# Fitting a helical minibinder around a loop phenylalanine

A phenylalanine in a surface loop marks the middle of this binding site, with an isoleucine and a proline just before it in the chain and several acidic side chains nearby. The target is a peptidase C-terminal archaeal/bacterial domain-containing protein from a Caldilineaceae bacterium, and the binder has 76 residues. Every structure and binding outcome here comes from computation, not experiment.

Target sequence: MTTQINNQSPSQEMTPEIKNSIPQDGPTVLENGRVVDASFSAVGEVHWYRFTYPNSPVTIELTGPVDEYSVQFFYENLDKGGGADMHSLIPEFGQEDTTIIYQFDFAGIYNVYISITGSDAQSIPDGEYTISMALNA

Starting binder: SEILREMKKTLLAMQKVVTAEIKAVRKLKRRVKADEEMDEEEKEEVVSILESILDVLYAEFSSITKEYKKVVEELD

Here is the predicted structure of the unmutated complex.
């Protein structure tokens, strides 16, 4: 198994290998207007989320000690004939240093998976965070 | 065109570097504010410097993002 160490792209195509690594419980499904609270309790803990991008703008908002986390996006193209057309995400920084926003305004219909981990693999990330999803925002 | 696709890749790489810089400086600012051993005058000085650095980084990020969007639009 070969792993790319260079994390130059925050989003990438979902692969069977990555998808098989998601816990049996599956990812937490994000729905319009729902806010999910979470925190880490173990070293190496990974939180998985998923939403379906319906070819209409979606906003993902992350709040908390967000700079302590590593956030990765994985997409599955649900349109036949569509390649990996999803552009790399560009975060938007809120006025407060506790908020990062990701805007999805791409062509196509995708399942989008989100993995959140601590940036330091040797420690439990501090604090509580929230993640939320909004359609047409 | 090949030139526009190369510009897109370059601007995206630049955006990633500036993003990492912003996160690092914001993280340091938070650590300084939470430090219980540093006196308040010292904290204010350091925070002021870090905020000045962030202003520059946010301006760079905005410029890179603007150019990236223009290139993407030209590629259709």
């Amino acid at each position: 198994m070969t792993t790319q160490i260079n994390n130059q792209s925050p989003s990438q195509e979902m692969t069977p290998e990555i998808k098989n690594s998601i816990p049996q419980d599956g990812p937490t499904v994000l729905e319009n207007g729902r806010v999910v609270d979470a925190s880490f309790s173990a070293v190496g803990e990974v939180h998985w989320y998923r939403f379906t991008y319906p070819n209409s703008p979606v906003t993902i908002e992350l709040t908390g000690p967000v700079d302590e986390y590593s956030v990765q996006f994985f997409y599955e193209n649900l349109d036949k004939g569509g390649g990996a057309d999803m552009h790399s995400l560009i975060p938007e920084f809120g006025q407060e240093d506790t908020t990062i926003i990701y805007q999805f305004d791409f062509a196509g219909i995708y399942n989008v998976y989100i993995s959140i981990t601590g940036s330091d693999a040797q420690s439990i990330p501090d604090g509580e965070y929230t993640i939320s999803m909004a359609l047409n925002a | 065109s090949e030139i526009l696709r190369e510009m897109k890749k370059t601007l995206l790489a630049m955006q990633k570097v500036v993003t990492a810089e912003i996160k690092a400086v914001r993280k340091l600012k938070r650590r300084v504010k939470a430090d219980e051993e540093m006196d308040e005058e010292e904290k204010e000085e350091v925070v002021s410097i870090l905020e000045s650095i962030l202003d520059v980084l946010y301006a760079e990020f905005s410029s890179i993002t603007k150019e990236y969007k223009k290139v993407v639009e030209e590629l259709d």

Two binder helices face the site. T19 and I22 on the first join Y58 and F61 on the second around the target's F93, while the binder's K23, R26, K27 and R30 line up along the region of target D67 and E68. Each design makes two replacements in the parent sequence, meaning the best binder so far.

## R26W and Y58K

Binder R26 touches target F93, forms a salt bridge with D67 and hydrogen-bonds to the backbone of D97. Binder Y58 also rests on F93. What should we expect from tryptophan and lysine in their places?

Probably diminished binding. The variant cannot be placed reliably on the target, so its contacts are unknown. Giving up both a salt bridge and an aromatic neighbor of F93 is a plausible cause.

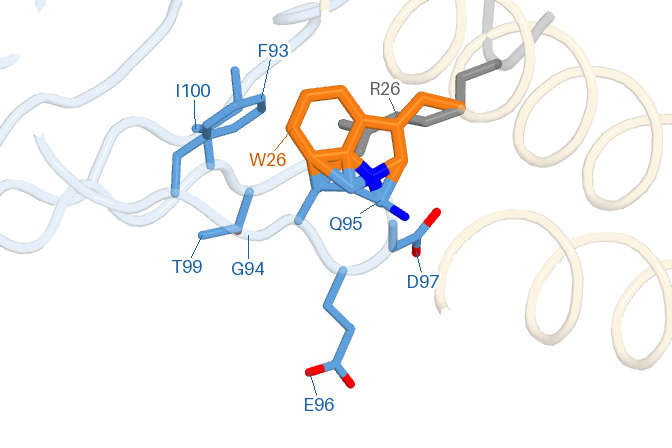
R26W, with the old side chain in gray, the new one in orange, and target residues including F93 and D97 in blue. These views use one predicted model apiece and draw its polar contacts as dashes; some don't hold up in repeat predictions, and the text doesn't count them.

## K23E and R30L

Binder K23 lies against target D67 and hydrogen-bonds to the Y69 backbone, while binder R30 touches target P65. Do glutamate and leucine compromise recognition?

Yes, the prediction is far worse, and no dependable binding position emerges. The pair removes two positive charges and adds a negative one beside an acidic patch, which probably repels it.

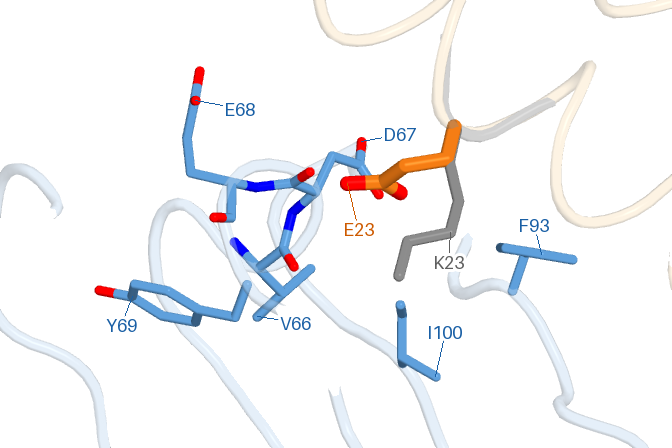
K23E laid onto the parent's pose, near target D67, E68 and Y69.

## T19N and R30K

Binder T19 sits against target F93, and binder R30 against target P65. Could these modest replacements weaken the interaction?

Yes, they likely do. With the bound arrangement uncertain, the reason is a guess: asparagine's polar amide may suit the aromatic ring poorly, or lysine may be an imperfect substitute for arginine.

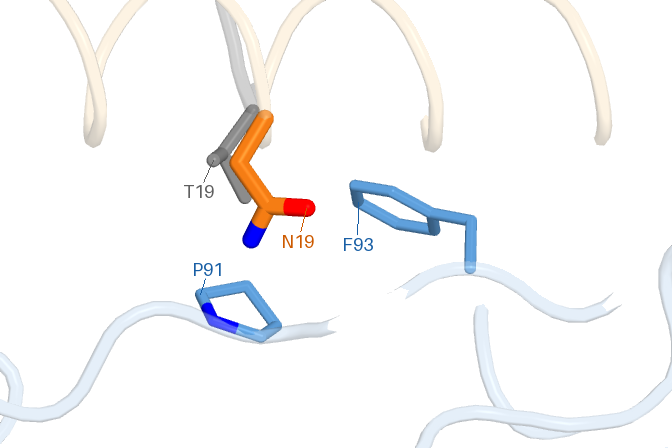
T19N overlaid on the parent's pose, beside target P91 and F93.

## R26K and K27I

The binder's R26 and K27 form salt bridges with target D67 and E68, respectively. With lysine and isoleucine instead, does the variant bind more or less avidly?

Less avidly, by prediction, and the model settles on no clear complex. Isoleucine cannot pair with E68, and lysine keeps arginine's charge without its broad hydrogen-bonding group. Either loss could matter.

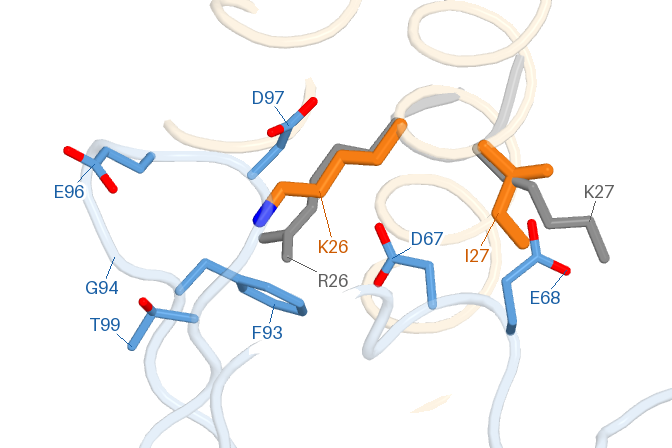
R26K and K27I laid onto the parent's pose, with target D67, E68, F93 and D97.

## T19A and K27R

Binder T19 touches target F93, and binder K27 lies along target D67 and E68. Following replacement by alanine and arginine, how does binding compare with the parent sequence?

It is predicted to be comparable, so the starting sequence stays. A19 still reaches F93, suggesting that threonine's hydroxyl is dispensable. R27 trades the E68 salt bridge for a hydrogen bond to the D67 backbone, and binder Y68 loses touch with target I90. Gains and losses may cancel.

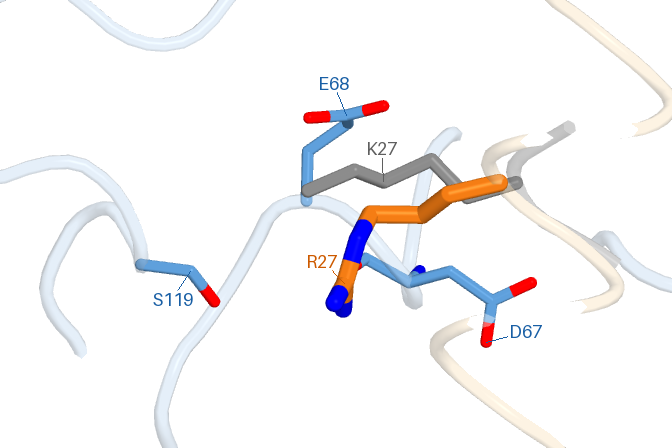
K27R with target D67, E68 and S119.

## F61H and T65V

On the second helix, F61 nestles against target I90, P91 and F93, while T65 only grazes I90. What is the expected outcome with histidine and valine?

Greatly improved binding is predicted, and this design becomes the parent sequence. H61 stays against F93 and hydrogen-bonds to the P91 backbone, while V65 remains at the fringe of I90. Histidine offers a flat ring that can also satisfy a backbone carbonyl, and valine generally suits a helix better than threonine. Both may contribute.

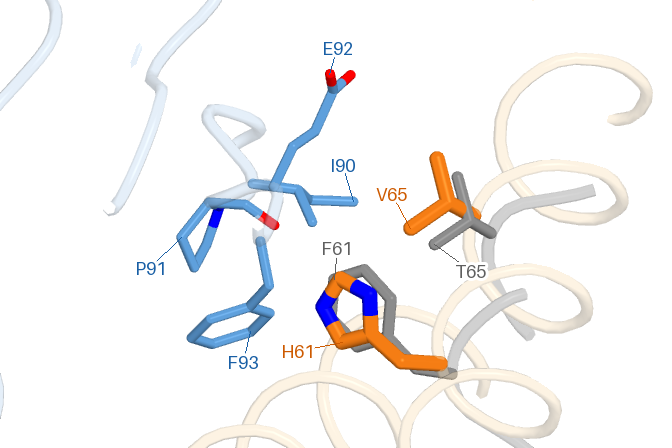
F61H and T65V beside target I90, P91, E92 and F93.

## Q15Y and R26H

Q15, on the first helix, leans on target I90. Binder R26 retains its contacts and now also hydrogen-bonds to the backbone of target T99. Do tyrosine and histidine compromise recognition?

Yes, predicted binding falls sharply, leaving no trustworthy complex to inspect. Tyrosine may crowd I90, while a mostly neutral histidine is unlikely to preserve the salt bridge to target D67.

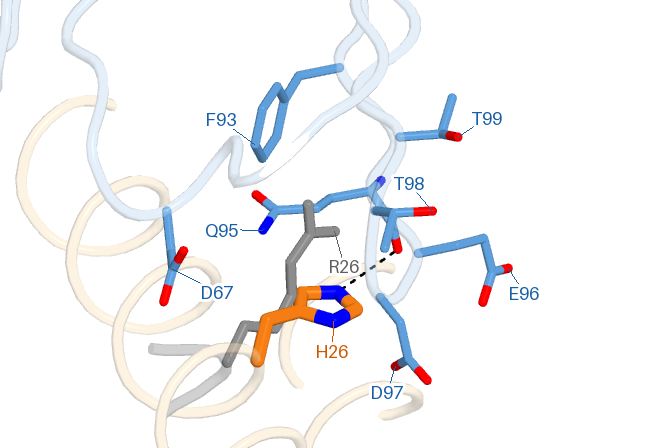
R26H among target D67, F93, D97 and T99.

## R26L and V72I

Binder R26 links target D67 with the backbone of D97 and T99. V72, late in the second helix, has no lasting contact with the target. Could leucine and isoleucine weaken the interaction?

Unlikely; they should strengthen it, and both enter the parent sequence. L26 rests against D67 and D97 without arginine's polar bonds, and I72 brushes target S88. Elsewhere, binder K8 swaps a salt bridge with target D85 for a hydrogen bond to S88, and binder L12 and Q15 reach target Q8 and P91. Binder K27 and K29 lose packing against target E68 and D97. The first helix may be seating more favorably, though neither replacement can claim that alone.

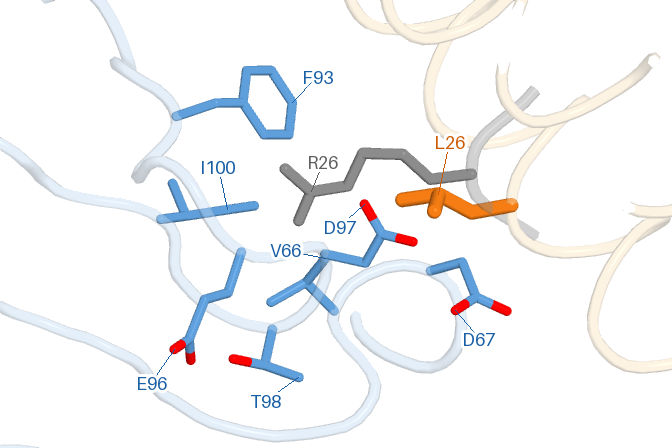
R26L with target D67, F93 and D97.

## T19V and I22M

Binder T19 and I22 both press against target F93. With valine and methionine, is binding more or less avid than in the new parent sequence?

Far less avid, the prediction says, and the binder's placement becomes uncertain. Hydrophobic side chains would seem natural beside phenylalanine, so their exact shape may matter more than their greasiness.

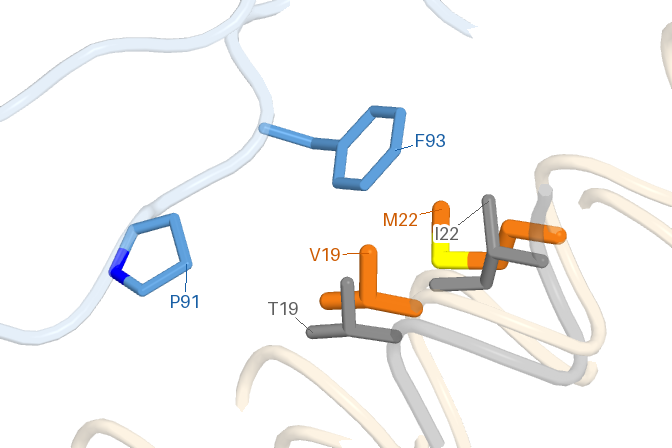
T19V and I22M next to target P91 and F93.

## L26R and Y68L

Binder L26 touches target D67 and D97. On the second helix, Y68 lies against target S88 and I90 and hydrogen-bonds to the S88 backbone. How does the binder compare after these replacements?

It is predicted to bind worse. R26 recovers its salt bridge and backbone hydrogen bonds, but L68 keeps only the I90 contact, and binder L12 and Q15 lose some packing. The missing tyrosine hydroxyl is one plausible cost, and a reseated first helix is another.

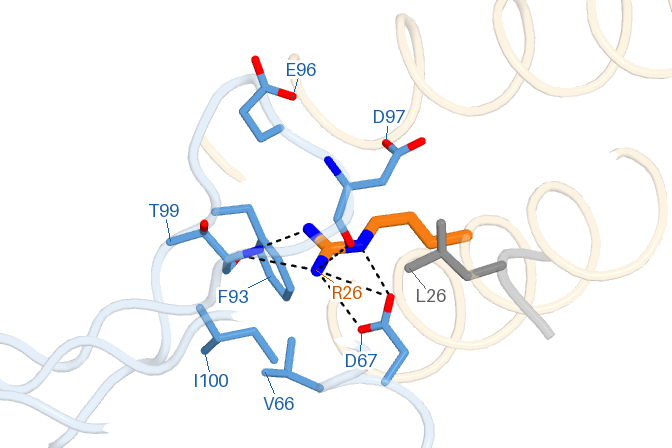
L26R near target D67, F93, D97 and T99.

## K8E and L26R

K8, early in the first helix, hydrogen-bonds to target S88, and binder L26 sits on target D67 and D97. What should glutamate and arginine do to binding?

Probably diminish it. E8 hydrogen-bonds to target H87 instead, and R26 regains its polar partners. Binder L12 and Q15 again let go of target Q8 and P91, and binder Y58 loses a hydrogen bond to D97. Arginine's local gains may come at a price elsewhere, though the charge reversal could also hurt.

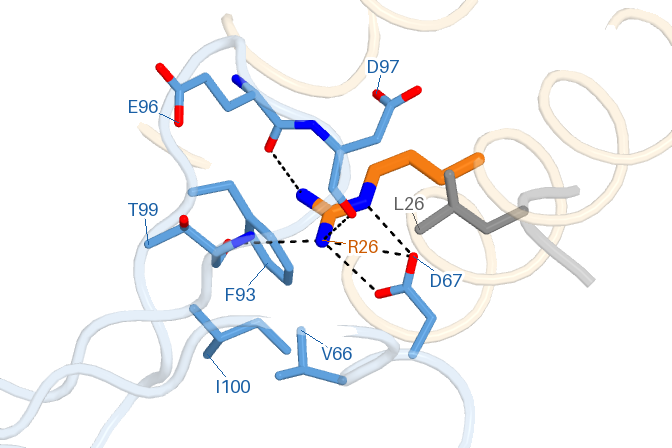
L26R surrounded by target V66, D67, F93 and D97.

## T19V and Y68L

Binder T19 contacts target F93, while binder Y68 holds target S88 and I90. Do valine and leucine compromise recognition?

Yes, severely in the prediction, which yields no reliable docking. Each replacement has already appeared in a design that lost ground. Both remove a hydroxyl, and leucine cannot make the bond to S88, but their shares of the loss remain unclear.

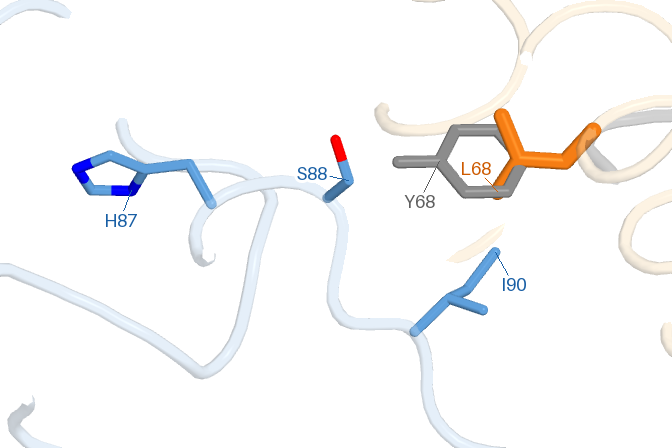
Y68L laid onto the parent's pose, with target H87, S88 and I90.

## K9R and I64L

Neither K9 on the first helix nor I64 on the second consistently touches the target. Could such conservative replacements weaken the interaction?

Yes, they likely weaken it a great deal, and no convincing complex forms in the model. The contacts do not explain this result.

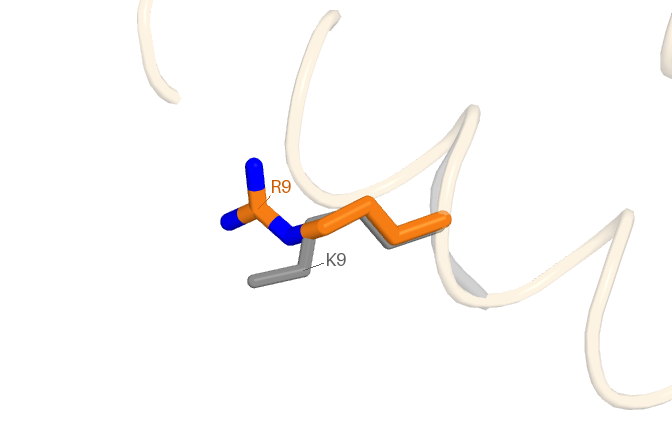
K9R overlaid on the parent's pose, with no target residue close enough to draw.

## A13S and L26R

On the first helix, A13 touches target Q8, and L26 touches target D67 and D97. Do serine and arginine make binding more or less avid?

Less avid, by prediction. The binder shifts, and S13 makes no persistent contact. R26 rebuilds its polar bonds, while binder K8 loses its hydrogen bond to target S88. As in the other returns to arginine, binder L12 and Q15 lose target Q8 and P91. That repetition suggests leucine suits the overall fit better, although L26R always comes with a second replacement.

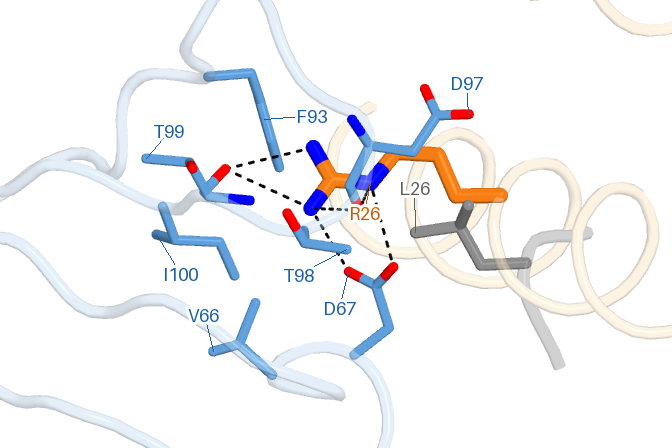
L26R alongside target D67, F93, D97 and T99.

## R30I and Y68K

In the parent sequence, R30 touches target P65 and forms salt bridges with D67 and E68. Binder Y68 engages target S88 and I90. How does binding compare with isoleucine and lysine there?

It is predicted to be far worse, with no well-defined placement. Isoleucine cannot pair with the acids, and lysine lacks tyrosine's ring, so the binder probably loosens at both ends of the site.

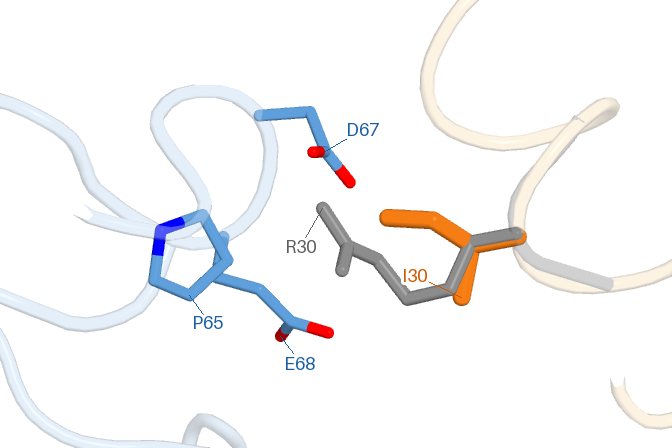
R30I laid onto the parent's pose, facing target P65, D67 and E68.

## A13Q and I72H

Binder A13 rests on target Q8, and binder I72 just skims target S88. What is the expected outcome with glutamine and histidine?

Probably much diminished binding. Q13 no longer holds on to Q8, while H72 meets target D85. A small side chain may fit best at position 13, but these modest contact changes hardly explain so large a drop.

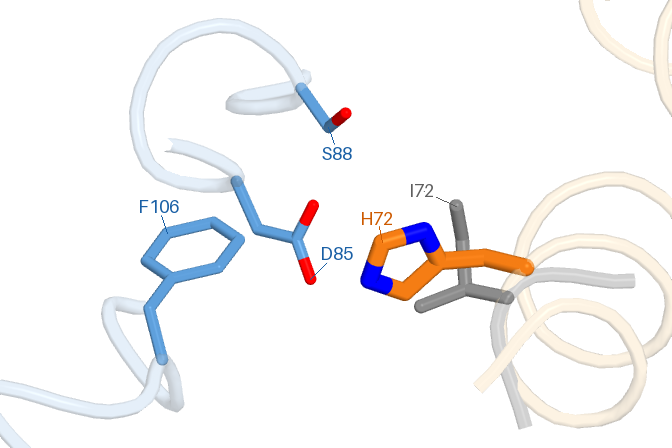
I72H with target D85, S88 and F106.

## The resulting binder

The best design overall comes from the R26L and V72I step and also carries F61H and T65V. It is predicted to bind far better than the start, with moderate confidence in the modelled interface.

Final binder: SEILREMKKTLLAMQKVVTAEIKAVLKLKRRVKADEEMDEEEKEEVVSILESILDVLYAEHSSIVKEYKKVIEELD

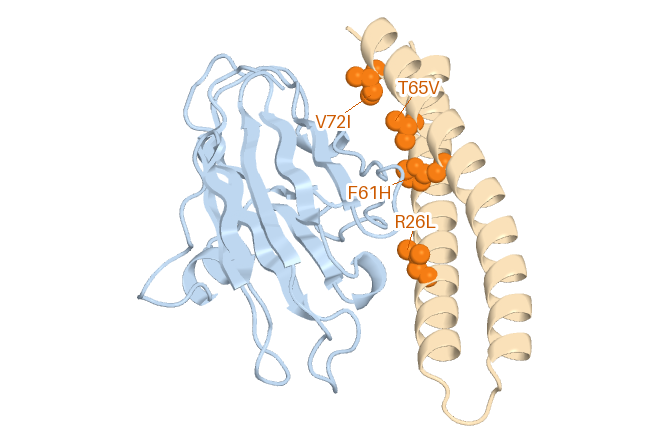
The final complex, with the target in pale blue, the binder in pale orange and side chains that differ from the start as orange spheres.

## What this target wants from a binder

The predictions favor a close fit around target F93, supplied by binder T19, I22, Y58 and H61. Alanine appears tolerable at position 19, whereas designs with asparagine or valine there fare worse. Histidine at 61 is favored together with valine at 65, which ends up against target E92. The H61 hydrogen bond to target P91 is absent from the final model, so it may not be essential.

Along target D67 and E68, the predictions favor positive side chains at binder positions 23, 27 and 30. Position 26 needs no charge: leucine, paired with isoleucine at 72, outperforms arginine despite giving up a salt bridge. Around target S88 and I90, the favored arrangement has hydrogen bonds from binder K8 and Y68 and packing from L12 and Q15, with the binder's small A13 against target Q8.

Because the replacements come in pairs, rules for single positions are tentative. Still, the predictions argue against removing positive charge at binder positions 23, 27 and 30, putting a ring at 26, enlarging 13, or giving up the tyrosine at 68.